Mutating a minibinder against an NHLP leader peptide family protein

The target is an NHLP leader peptide family natural product from Methylovulum psychrotolerans.

Target sequence: MNEEQTQQYSQIVAKCWADAEFKAKLIADPKATLAAESIAVPDGIELRVLENTATTVNLVLPPPEESELSDEDLGFVTGGGGCSNAP

Starting binder sequence: SLREFERAEREIRRAAQEVIDRWVRRYGRNVDADALEADILRVAARIAARYPGLTVQVRARAAKEIGILEVQVLLERNGYVRYLQFVHIN

All structures and binding outcomes here are computed predictions, with no experimental measurements behind them.

1. L2R+I68Y changes two residues of the starting binder. Leu2, in helix 1, only grazes target Glu3, while Ile68, on strand 2, rests against target Val57. The model estimates that the pair boosts binding, so this mutant becomes the parent sequence, the best design so far and the basis for comparison. Arg2 still hardly reaches Glu3, but Tyr68 keeps the Val57 contact and adds a hydrogen bond to target Asn52. Tyrosine, a ring with a polar tip, is the likelier contributor, though neither mutation is tested alone.

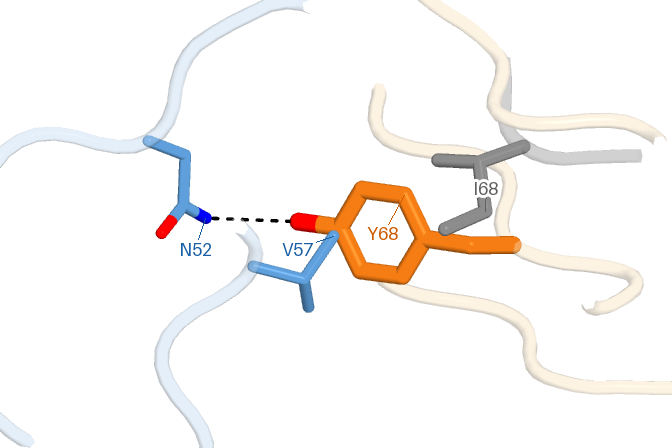
I68Y beside target Asn52 and Val57, with the old side chain gray, the new one orange and target residues blue. Dashes in these pictures mark polar contacts in a single prediction; some don't hold up in repeat predictions, and the text doesn't count them.

2. Q72G removes a strand 2 side chain that lies against target Trp17. This mutant is predicted to be a stronger binder than the parent sequence, and it is carried forward. Gly72 has little contact with Trp17, but binder Arg59 and Arg61 gain hydrogen bonds to the backbones of target Trp17 and Asn52, respectively. Removing the glutamine may make room for the bulky indole and let strand 1 settle against the target.

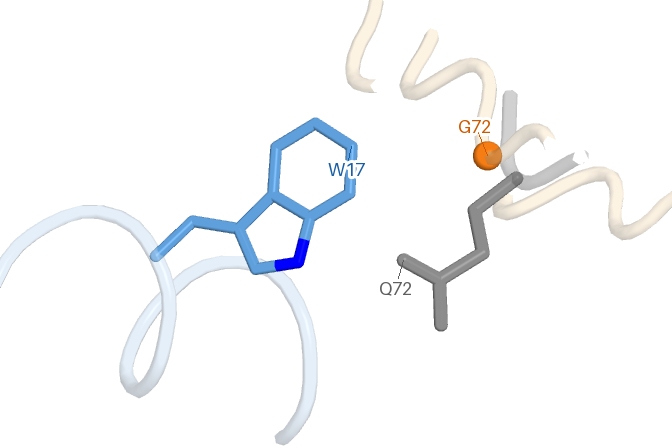
Q72G next to target Trp17.

3. Q57K alters a strand 1 residue that also leans on target Trp17. Modeling suggests that the binder retains about the same affinity, so the parent sequence stands. Lys57 meets the ring as glutamine does, presumably because both offer a stretch of methylene groups.

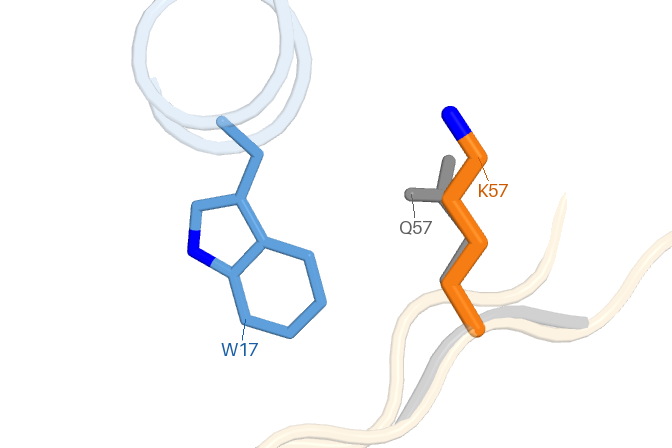
Q57K next to target Trp17.

4. R13K swaps a helix 1 arginine that has no lasting contact with the target. Against the parent sequence, predicted binding comes out equivalent, and the mutation is left behind. Lys13 hydrogen bonds to target Thr78, and binder Arg2 forms a salt bridge with target Glu3. These polar contacts may do little more than replace interactions with water.

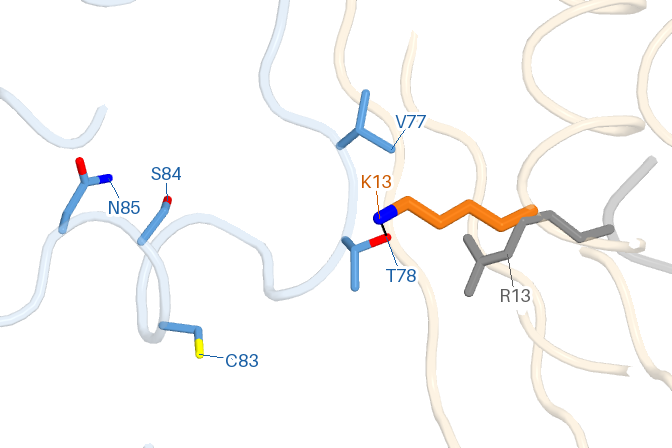
R13K with target Val77, Thr78, Cys83, Ser84 and Asn85.

5. Y68L+G79Q replaces the tyrosine that contacts target Asn52 and Val57, along with a loop glycine that makes a backbone hydrogen bond to target Gln7. Predicted binding suffers, and neither mutation is kept. Gln79 preserves the backbone bond, while Leu68 still touches Val57 but cannot hydrogen bond to Asn52. That loss is a plausible cause, although glutamine in the loop could carry its own cost.

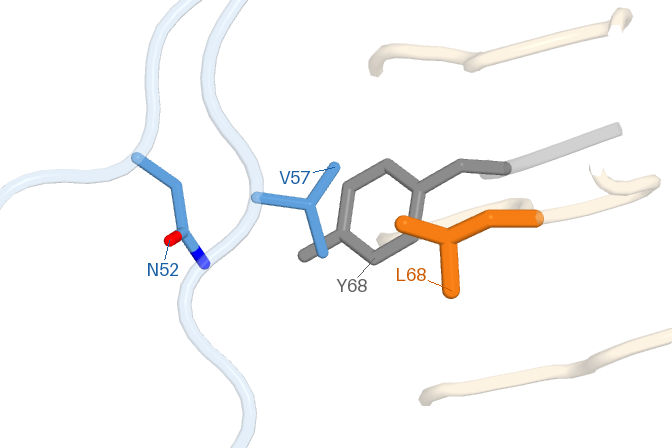
Y68L beside target Asn52 and Val57.

6. R61L changes the strand 1 arginine that hydrogen bonds to the backbone of target Asn52. With this mutation in place, the binder is expected to hold the target far more tightly, and the mutant becomes the parent sequence. Leu61 gives up the hydrogen bond and nestles against target Asn52 and Thr53. A compact nonpolar side chain probably fits this loop without the cost of stripping water from a charge.

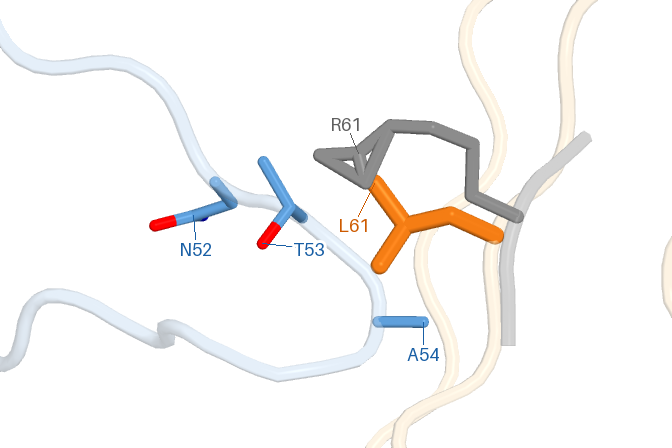
R61L at target Asn52, Thr53 and Ala54.

7. L61K puts lysine in place of that leucine, which sits against target Asn52 and Thr53. The model estimates greatly diminished binding, so Leu61 stays. Like arginine, Lys61 hydrogen bonds to the Asn52 backbone and lacks leucine's packing. Both long cationic residues fare poorly, suggesting that a close nonpolar fit is worth more here than that bond.

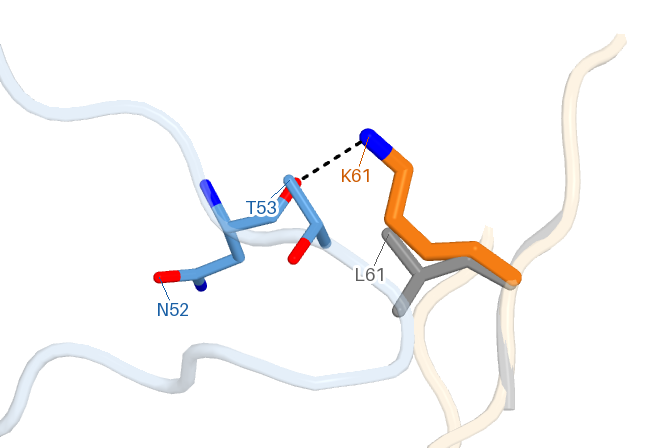
L61K at target Asn52 and Thr53, with the old binder overlaid on the new pose.

8. Y68I+R82H changes Tyr68, the partner of target Asn52 and Val57, and Arg82 on strand 3, which forms a salt bridge with target Glu3 and lies against Thr6. The mutant is predicted to be a far weaker binder than the parent sequence and is dropped. Ile68 keeps only the Val57 contact, and His82 merely brushes target Thr6 and Ser10. The binder also shifts, and its Gly79 loses the bond to target Gln7. Losing polar contacts on both the target's helix and its loop probably explains the drop, but each mutation's share is unknown.

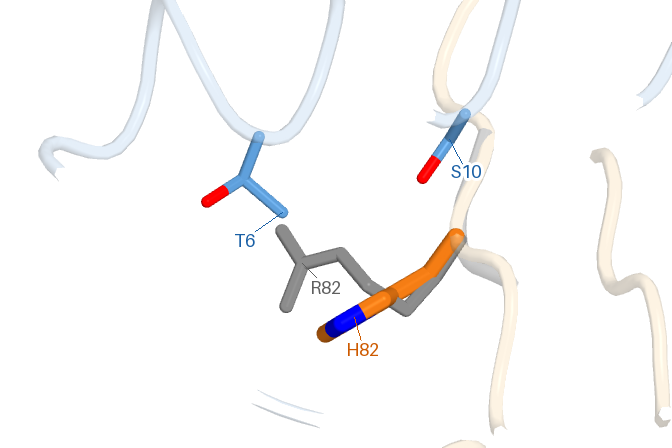
R82H near target Thr6 and Ser10, with the old binder overlaid on the new pose.

9. Y80E replaces a strand 3 tyrosine that scarcely reaches target Gln7. Modeling suggests that affinity is about unchanged, and the parent sequence remains. The pose moves, but Glu80 is just as peripheral, which may be why such different chemistry is tolerated.

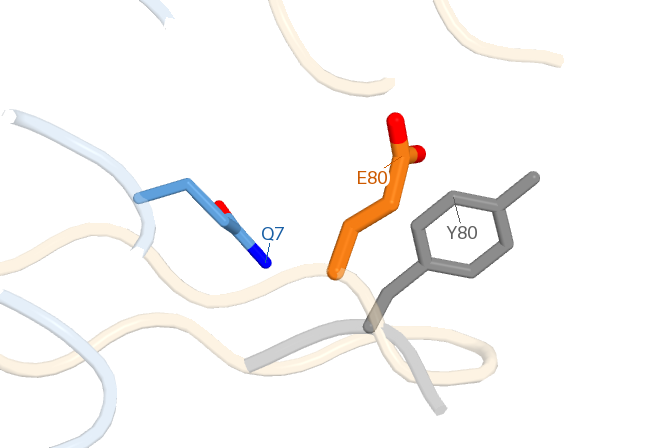
Y80E near target Gln7.

10. E70I changes a strand 2 glutamate that hydrogen bonds to target Asn52. Compared with the parent sequence, computed binding is worse, so Glu70 is retained. Ile70 touches Asn52 without a hydrogen bond, and binder Leu61 loses its contact with that residue. The glutamate may help hold the asparagine where the leucine can reach it.

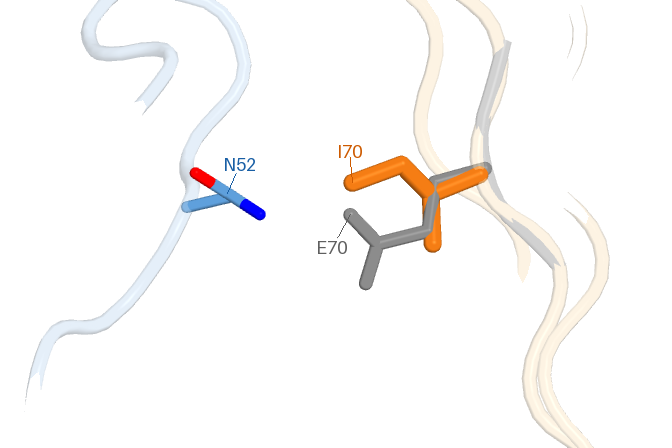
E70I beside target Asn52, with the old binder overlaid on the new pose.

11. R59K alters a strand 1 arginine that lies along target Trp17 and hydrogen bonds to its backbone. Predicted binding is essentially unaffected, and Arg59 stays. Lys59 loses the bond but keeps the packing, so contact with the tryptophan seems the more useful part of this residue's role.

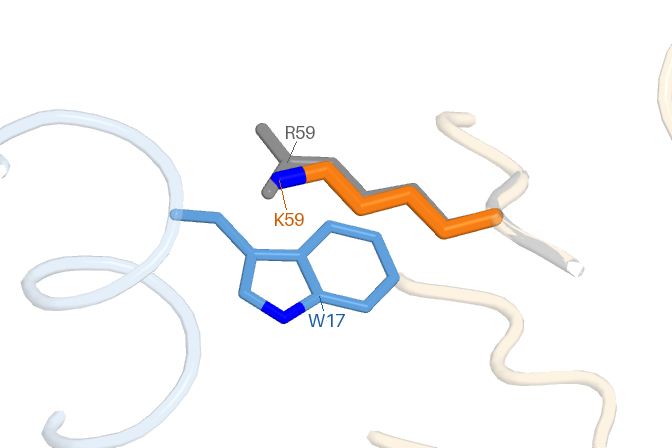
R59K next to target Trp17.

12. A62F+Y83N changes Ala62 on strand 1, which just grazes target Ala54, and Tyr83 on strand 3, which covers target Tyr9, Ser10, Val13 and Trp17 and makes a backbone hydrogen bond to Ser10. Once both are in, the modeled binder holds the target more loosely, and the pair is discarded. Phe62 remains marginal, Asn83 keeps the Ser10 and Val13 contacts but loses both aromatic partners, and the pose shifts. Asparagine is probably too small to span this helix face, though an effect of the bulky Phe62 cannot be excluded.

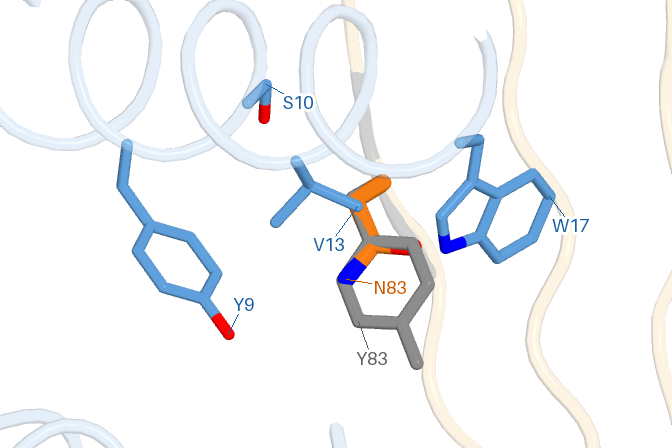
Y83N with target Tyr9, Ser10, Val13 and Trp17, the old binder overlaid on the new pose.

13. G79S adds a small side chain to the loop residue that bonds to target Gln7. The model estimates no real change in binding, so Gly79 is kept. Ser79 makes the same backbone hydrogen bond, which apparently does not require glycine.

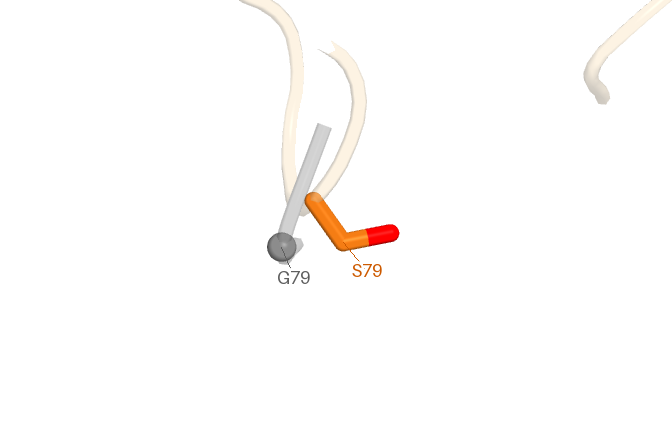
G79S, with no target residue near enough to draw.

14. Q57M+L74I changes two neighbors of target Trp17: Gln57 on strand 1, and Leu74 on strand 2, which also meets target Ala14. The mutant is predicted to be about as effective a binder as the parent sequence and is not carried forward. Both new residues preserve the old contacts, and Ile74 also reaches target Val13. This patch seems to accept various side chains of similar bulk.

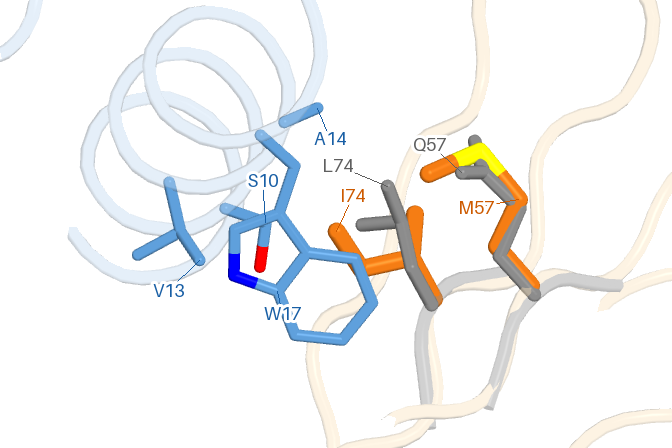
Q57M+L74I with target Ser10, Val13, Ala14 and Trp17.

15. L61Y puts an aromatic ring where leucine meets target Asn52 and Thr53. Modeling suggests a large loss of affinity, and the parent sequence stands. Tyr61 touches both residues and even hydrogen bonds to Asn52, so the contacts alone do not explain the result. The pose shifts, which may mean the ring is too large for the space.

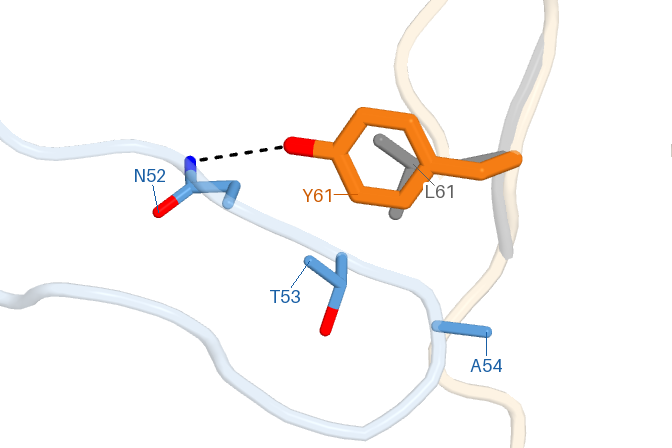
L61Y at target Asn52, Thr53 and Ala54, with the old binder overlaid on the new pose.

16. E70F+V73L changes two strand 2 residues: Glu70, which hydrogen bonds to target Asn52, and Val73, which hardly contacts target Trp17. Relative to the parent sequence, predicted binding is far worse, and the mutant is set aside. Phe70 finds no stable target contact, and Leu73 stays marginal. Binder Leu61 again loses Asn52, and a new salt bridge from binder Arg2 to target Glu3 does not compensate. The resemblance to E70I points to position 70, although V73L may add to the damage.

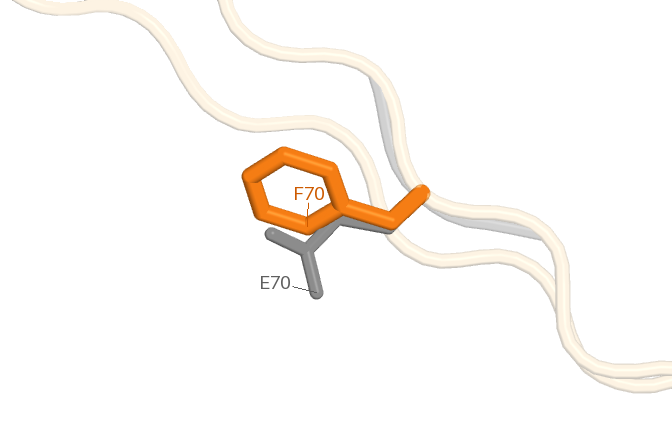
E70F, with the old binder overlaid on the new pose and no target residue near enough to draw.

The best design is mutant 6, which carries L2R+R61L+I68Y+Q72G. It is predicted to bind far better than the starting sequence, and its interface is modeled with confidence.

Final binder sequence: SRREFERAEREIRRAAQEVIDRWVRRYGRNVDADALEADILRVAARIAARYPGLTVQVRALAAKEIGYLEVGVLLERNGYVRYLQFVHIN

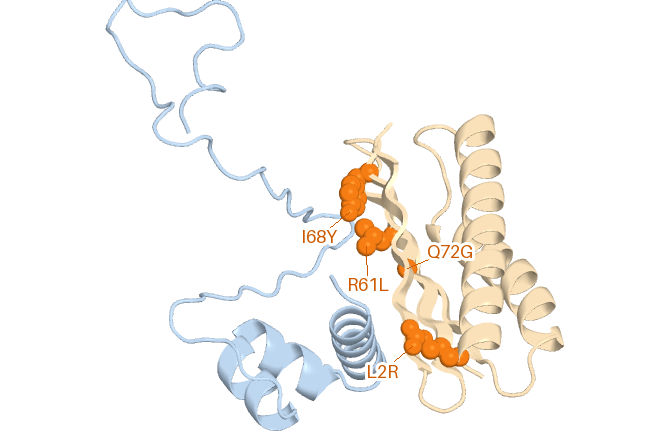
The whole final complex, with the target pale blue, the binder pale orange and side chains that differ from the start as orange spheres.

At the target's Asn52 loop, the predictions favor a compact nonpolar residue with polar partners nearby. That means leucine at binder position 61 and glutamate at 70 to hydrogen bond to Asn52. Tyrosine at 68, bridging target Asn52 and Val57, also looks favorable, though that evidence comes only from double mutants.

Along the target's helical face, they favor glycine at binder position 72, probably to leave room for Trp17, and side chains at 57, 59 and 74 that can lie against that tryptophan, with some freedom in their identity. Double mutants support a large aromatic at 83 and an arginine at 82 to pair with target Glu3. Binder positions 79, 81 and 83 add backbone hydrogen bonds to target Gln7 and Ser10.

The predictions argue against long cationic residues or tyrosine at binder position 61, and against hydrophobic replacements at 70. They also give little reason to chase extra polar contacts from binder helix 1, or to trade a snug fit for another hydrogen bond.